# Fitting a minibinder to a phage head-tail adaptor

An arginine stands out on one strand of this target, offering a positive charge and a long flank to lean against. The target is a phage head-tail adaptor from the Terrabacteria group, possibly a single domain of it, and the binder is a helical design of 75 residues. Every structure and outcome here is computed, with effects judged at the predicted interface and nothing measured.

Target sequence: MDIALLNVTVTFQKRTVESDAIGNQIETWKDDYTCAATISGEGGREVFIAASEVDKADMAVTVRWCKKTAAMNTTDFRIVFQGCAYDIEKIDHLSFRKRAIKFFCVKERT

Starting binder: QIQRYRRLKQRFYDALEEAGLDEGEDENDEALDQIEFAIIAALRGDERESRRHLNRFKRIFRRQLGEDALQAVLQ

Here is the predicted structure of the unmutated complex.
């Protein structure tokens, strides 16, 4: 039985591009949306046999569906929890009466 | 008290559905965030923070659904 962290807070950060004083483009991560979440380990294994080996997810983050969370993607957003940044590997738009979205995340390396 | 907060959240969802209001609107999303934050603060034992979030939830509830609807769910 997996252990879950109920009623925690996570922050979505968005990659932004800014120009420095001499015109260079600099990518930074800015806080975008902070919300309540449930974090679970879920065993962390997902395999996409047809295309390539899929990275193992370190945790799954489930949040309430809203316009902000529904617009998240894997390339422009990451999740910060307890000071650690996590890359979003996959997004599962669960379809239930009480709508939620699950983000499969891997802790950032280097 | 946590169960009371969870009932308020569910009643807000139910009231939005009955009124035909979209729970995806920014102000309704804010209210849902506030009641969740009130629950989190209560679980940590921070009653002042919990009450602050609850009061903001109530203010939005009243603006969106009216005073009568708010009083009905607070009982």
């Amino acid at each position: 039985m997996d252990i879950a962290l109920l009623n925690v807070t996570v922050t979505f950060q968005k990659r932004t591009v800014e120009s420095d004083a001499i015109g260079n483009q600099i990518e930074t991560w800015k806080d975008d949306y902070t919300c309540a979440a449930t974090i679970s380990g879920e065993g962390g294994r997902e395999v996409f046999i047809a295309a390539s080996e899929v990275d193992k997810a370190d945790m799954a983050v489930t949040v309430r569906w809203c316009k902000k969370t529904a617009a998240m993607n894997t390339t422009d957003f990451r999740i910060v929890f307890q000071g650690c940044a996590y890359d979003i590997e996959k997004i599962d738009h669960l379809s239930f009466r009480k709508r939620a979205i699950k983000f499969f995340c891997v802790k950032e390396r280097t | 008290q946590i169960q009371r907060y969870r009932r308020l959240k569910q009643r807000f969802y139910d009231a939005l559905e009955e009124a035909g209001l979209d729970e995806g609107e920014d102000e309704n999303d804010e209210a849902l965030d506030q009641i969740e934050f009130a629950i989190i603060a209560a679980l940590r034992g921070d009653e002042r923070e919990s009450r602050r979030h609850l009061n903001r939830f109530k203010r939005i509830f009243r603006r969106q659904l009216g005073e009568d609807a708010l009083q009905a769910v607070l009982q």

The arginine is the target's Arg64. At the outset, the binder's helix 2 meets it with Asp29, Leu32 and Asp33, then runs across the neighboring strands with Glu36, Phe37, Ile40 and Leu43. Each step makes one or two swaps in the reference, meaning the best design so far.

## Helix 2 across the strands

Is predicted binding diminished in the D29E and F37Y variant? Yes, severely. In the reference, the binder's Asp29 holds the target's Arg64 through a salt bridge and a backbone hydrogen bond, while Phe37 rests on the target's Cys35. The variant has no reliable placement, so its contacts cannot be read. Either the longer acid or the added hydroxyl could be responsible.

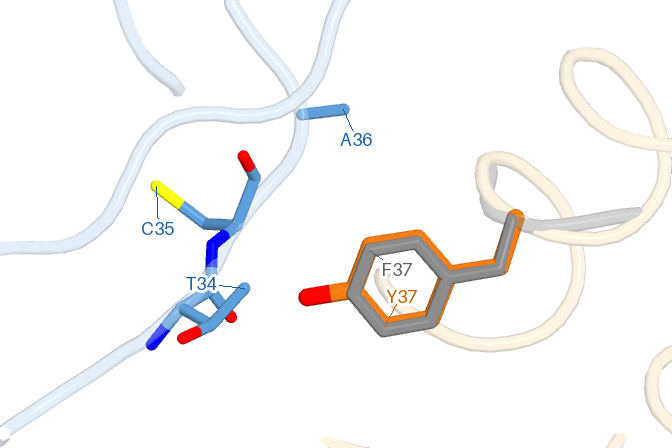
F37Y near the target's Thr34, Cys35 and Ala36, overlaid on the reference pose, with the old side chain gray, the new one orange and target residues blue. Throughout, dashed lines are the polar contacts of just the one model drawn; the discussion ignores those that don't recur across predictions.

Would E36D be worth keeping? Yes, predicted binding improves, and this becomes the reference. The binder's Asp36 sits against the target's Ala36 just as the glutamate did, while Arg6 in helix 1 gains a hydrogen bond to the backbone of the target's Ile3. Keeping the charge on a shorter side chain may let the binder settle more comfortably.

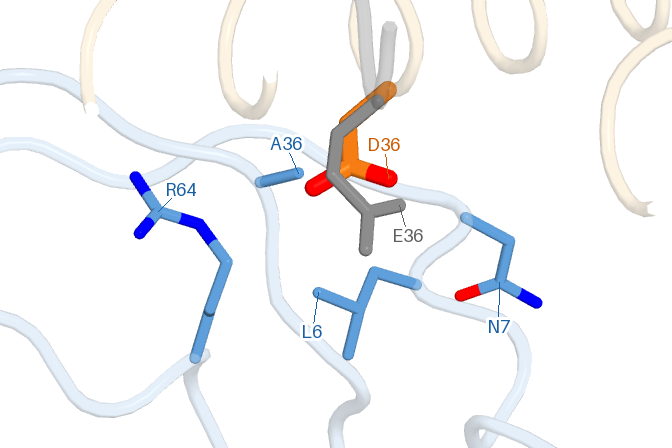
E36D with the target's Leu6, Asn7, Ala36 and Arg64.

Up, down or flat: predicted binding after D33Y? Sharply down. The binder's Asp33 hydrogen-bonds to the target's Tyr33 and forms a salt bridge with Arg64. Tyrosine removes the charge and adds a large ring, and the model finds no convincing way to dock the result.

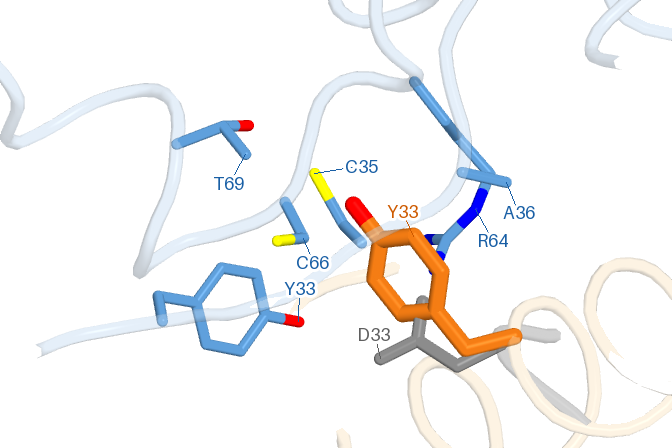
D33Y among the target's Tyr33, Cys35, Arg64 and Cys66.

Would the I40F variant be expected to bind better or worse than the reference? Worse. The binder's Ile40 nestles against the target's Asn7, Val8 and Ala36. Phenylalanine keeps these and reaches Ala37, but the binder shifts. Its Asp29 gains a salt bridge to the target's Lys68, while its Arg6 loses the target's Ile3 and Leu5, and its Asp36 leaves Ala36. The ring seems to fit only at the expense of contacts elsewhere.

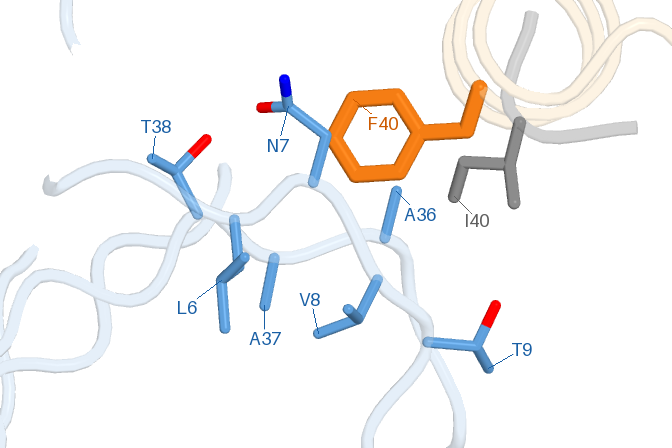
I40F beside the target's Asn7, Val8, Ala36 and Ala37.

What is the net effect of I40N on modelled binding? A large loss. Asparagine hydrogen-bonds to the target's backbone at Leu6 and Val8 and still touches Asn7, but gives up the packing against Val8 and Ala36. The binder's Arg6 also slips off the target's Leu5. The new hydrogen bonds apparently cannot repay the loss of a close nonpolar fit.

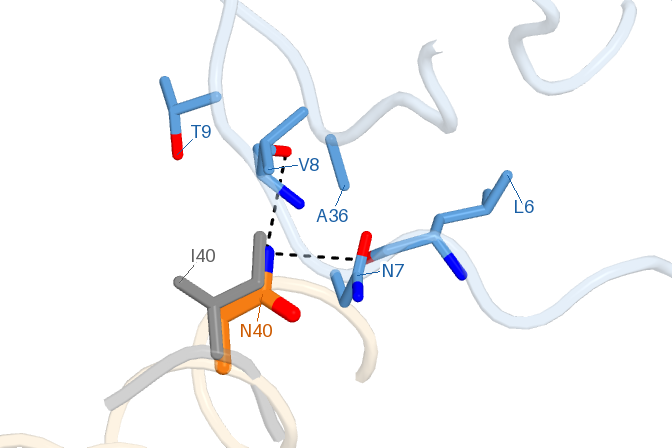
I40N with the target's Leu6, Asn7, Val8 and Ala36.

## Around the arginine, and helix 1

If the binder carried Q10I and D33W, would its predicted binding get stronger? No, it weakens greatly, and the binder has no dependable pose. Its Gln10, in helix 1, only grazes the target's Met1, whereas its Asp33 bonds to the target's Tyr33 and Arg64. Given the tyrosine result, tryptophan is the likelier cause, though the pair does not isolate it.

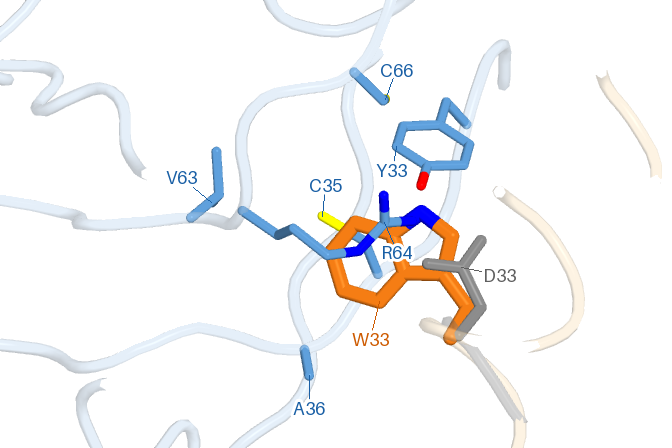
D33W overlaid on the reference pose, near the target's Tyr33, Cys35 and Arg64.

Is computed binding diminished by D33S? No, it stays about the same, and the reference keeps its aspartate. Serine gives up the salt bridge and the bond to the target's Tyr33, but hydrogen-bonds to Arg64. The charge therefore looks dispensable here if the side chain stays small and polar, which points to bulk as the trouble with the rings.

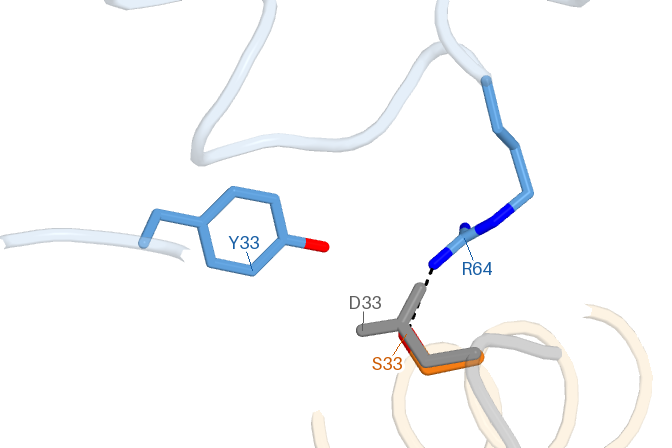
D33S facing the target's Tyr33 and Arg64.

Would Q10K and Y13F be worth adopting together? Not especially; predicted binding barely changes, and neither is carried forward. In helix 1, Lys10 loses the glutamine's faint touch on the target's Met1. Phe13 lies against the target's Arg99, where tyrosine only brushed Arg64 and Arg99. These light contacts seem tolerant, although opposing effects could be cancelling.

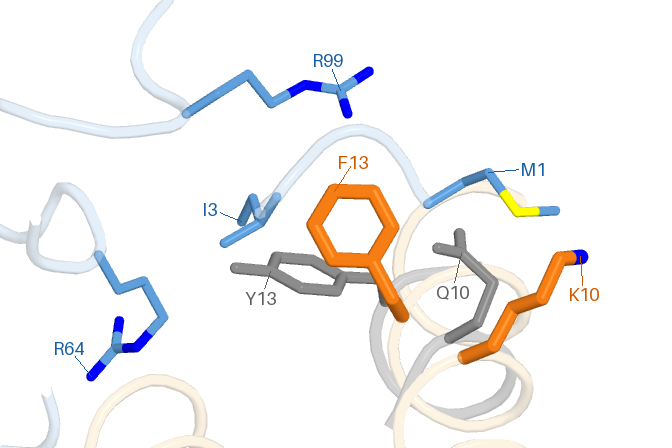
Q10K and Y13F with the target's Met1, Ile3, Arg64 and Arg99.

Does modelled binding go up, go down or stay flat after Q10I and D36I? It goes far down, with no trustworthy docking to inspect. The binder's Gln10 had little contact to lose, while its Asp36 lay against the target's Ala36. A branched, nonpolar residue may suit that spot poorly, but Q10I has not been tested alone and cannot be cleared.

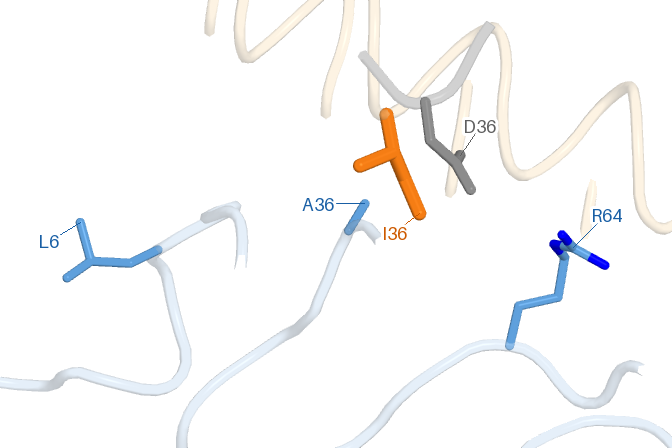
D36I near the target's Leu6, Ala36 and Arg64.

## The middle of helix 2

Would a binder with Y13V and I40L be predicted to bind better or worse? Worse than the reference. Val13 loses the tyrosine's light contact with the target's Arg64 and Arg99. Leu40 touches the same target residues as isoleucine, Asn7, Val8 and Ala36, yet the binder's Arg6 loses its hydrogen bond to the target's Ile3. Leucine's different branching may matter, and so may the missing ring at position 13.

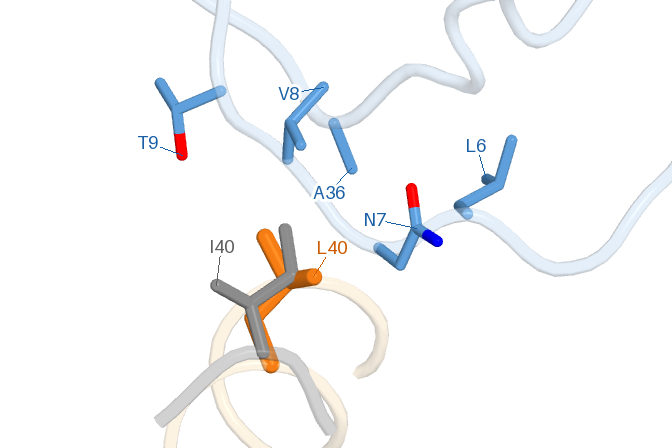
I40L against the target's Asn7, Val8 and Ala36.

What is the net predicted effect of F37R with E67D? A loss in binding. The binder's Phe37 covers the target's Thr9, Cys35 and Ala36, and arginine trades that packing for a hydrogen bond to the Thr34 backbone. The binder's Arg6 also loses the target's Ile3 and Leu5, and its Asp33 loses Tyr33. Position 67, in helix 4, makes no lasting contact with either acid, so the missing ring is the more plausible cause.

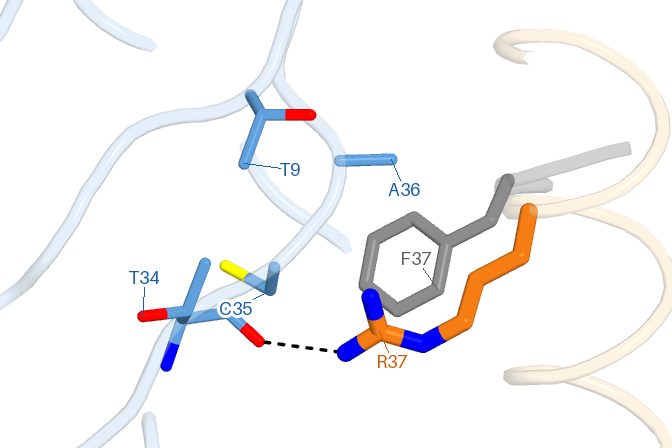
F37R with the target's Thr9, Thr34, Cys35 and Ala36.

Would D33F be expected to strengthen binding? No, it weakens it drastically, leaving no credible pose. Phenylalanine cannot replace the aspartate's bonds to the target's Tyr33 and Arg64. Every aromatic tried at this binder position accompanies a steep fall while serine is tolerated, suggesting a tight, polar space.

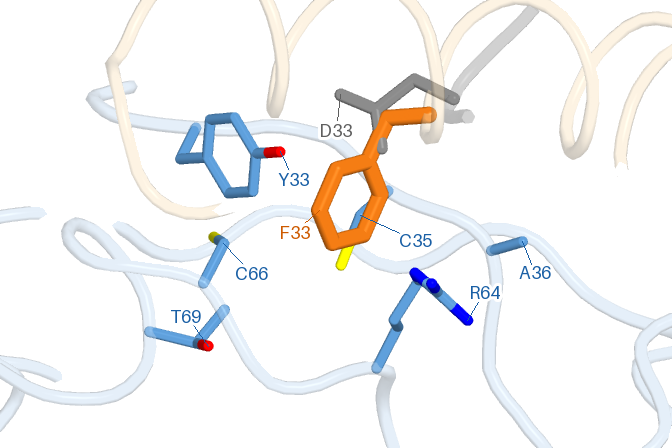
D33F among the target's Tyr33, Cys35, Arg64 and Cys66.

## The binder's N-terminal end

Does R6W diminish predicted binding? No, it is about level, and the swap is set aside. In this comparison, the binder's Arg6 pairs with the target's Asp2, hydrogen-bonds to the Ile3 backbone and leans on Leu5. Tryptophan rests on the target's Met1 instead, while the binder's Ile39 picks up Leu5. Nonpolar contact can apparently stand in for the arginine's polar bonds.

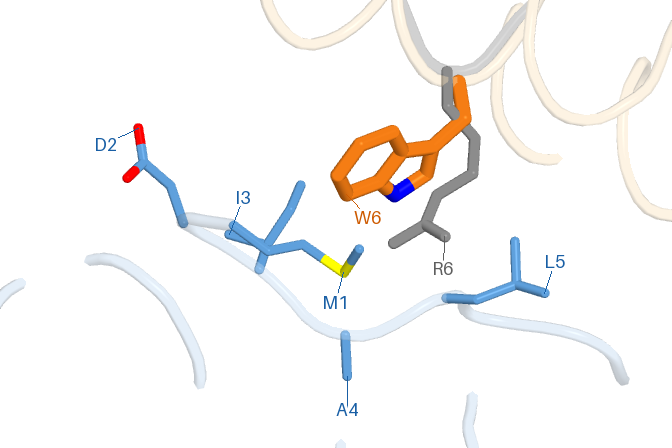
R6W beside the target's Met1, Asp2, Ile3 and Leu5.

If Q1S were adopted, would it be worth keeping? Yes, computed binding improves, and the variant becomes the reference. Neither glutamine nor serine at the binder's tip makes a lasting contact with the target, so the contacts do not explain the gain.

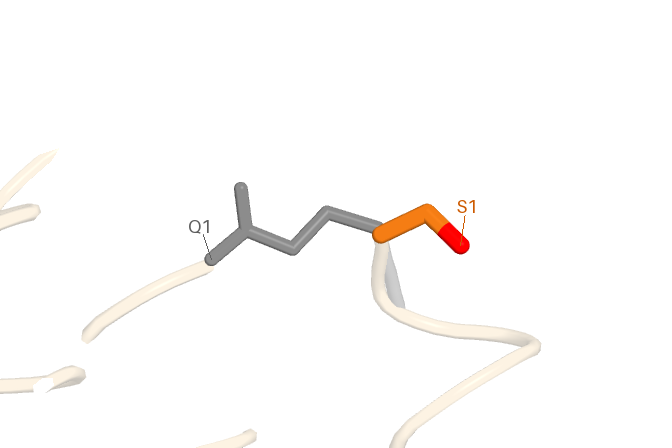
Q1S, with no target residue close enough to draw.

## Helix 2 and the target's loops

Up, down or flat: expected binding with I39M? Down. The binder's Ile39 skims the target's Leu5 and Leu6, whereas methionine skims Asn7. The binder's Arg6 loses the target's Ile3 and Leu5, and its Asp36 loses a salt bridge that the reference makes with Arg64. A longer, more flexible side chain may disturb how its neighbors sit, even from a lightly engaged position.

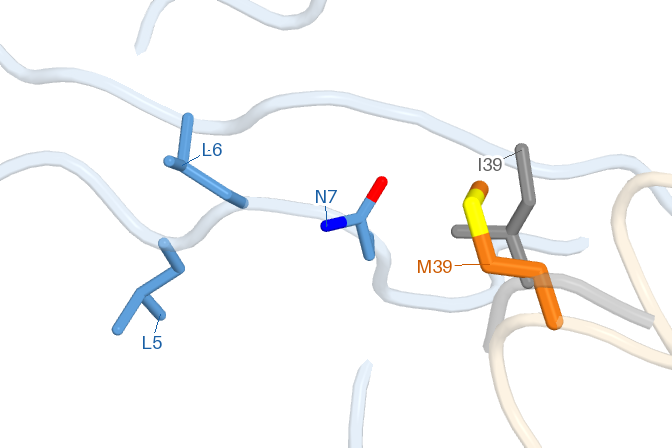
I39M near the target's Leu5, Leu6 and Asn7.

Would the F37M and I40E variant bind better or worse in the model? Far worse, and its placement is too uncertain to read. The pair removes the binder's ring from the target's Cys35 and puts an acid where isoleucine met Asn7, Val8 and Ala36. Burying a charge there is probably costly, as the asparagine result would suggest, but methionine may contribute too.

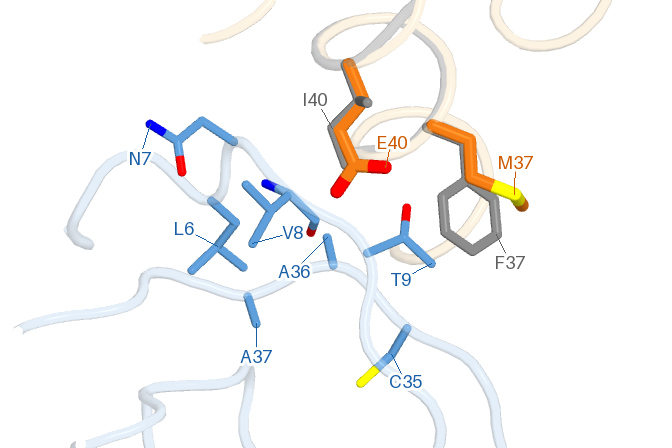
F37M and I40E overlaid on the reference pose, with the target's Asn7, Val8, Cys35 and Ala36.

What is the net effect on predicted binding of R6M with E23Q? A gain, and both swaps are kept. The binder's Met6 trades arginine's backbone hydrogen bond for packing against the target's Ile3 and retains Leu5, while the binder's Lys9 also settles against Ile3. In a binder loop, Glu23 had no stable partner, but Gln23 hydrogen-bonds to the target's Arg99 and the backbone of Lys98. Both changes look sensible, and neither can be credited alone.

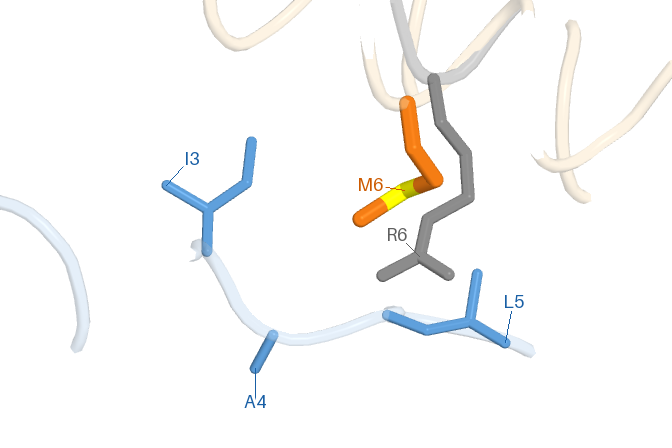
R6M with the target's Ile3, Ala4 and Leu5.

## What this surface asks of a binder

The best design carries Q1S, R6M, E23Q and E36D. Its predicted binding is far better than that of the starting design, and its interface is modelled with confidence.

Final binder: SIQRYMRLKQRFYDALEEAGLDQGEDENDEALDQIDFAIIAALRGDERESRRHLNRFKRIFRRQLGEDALQAVLQ

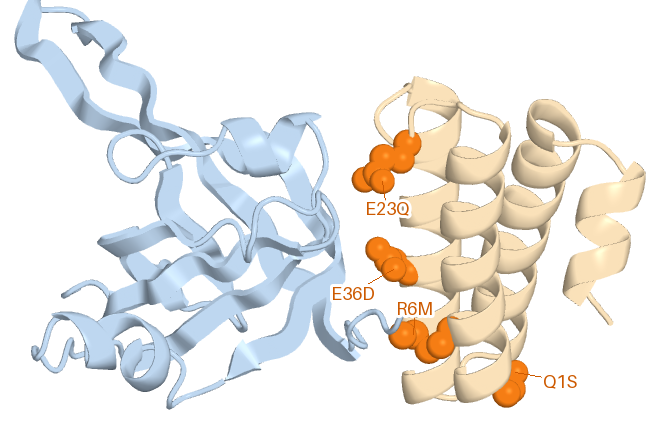
The whole final complex, with the target pale blue, the binder pale orange and side chains that differ from the start as orange spheres.

The predictions favor a helix 2 that meets the target's Arg64 with short polar side chains. The binder's Asp29, Asp33 and Asp36 all form salt bridges with it in the best design, and Leu32 lies alongside. Position 36 does better with aspartate than with glutamate. Position 33 accepts serine, but aromatic rings there are best avoided.

Farther along, the models favor nonpolar packing: the binder's Phe37 on the target's Thr9 and Cys35, and its Ile40 on Asn7, Val8 and Ala36, with Leu43 also touching Asn7. Every variant altering position 37 or 40 fares worse, though position 37 was only changed alongside other swaps. Avoid trading this packing for hydrogen bonds, enlarging position 40 to a ring, or putting methionine at 39.

The edges look more adaptable. The predictions favor methionine at binder position 6, against the target's Ile3 and Leu5, together with glutamine at 23, reaching Lys98 and Arg99. Across the interface, judge a swap by what happens to the whole binder, since a new local contact can cost others some distance away.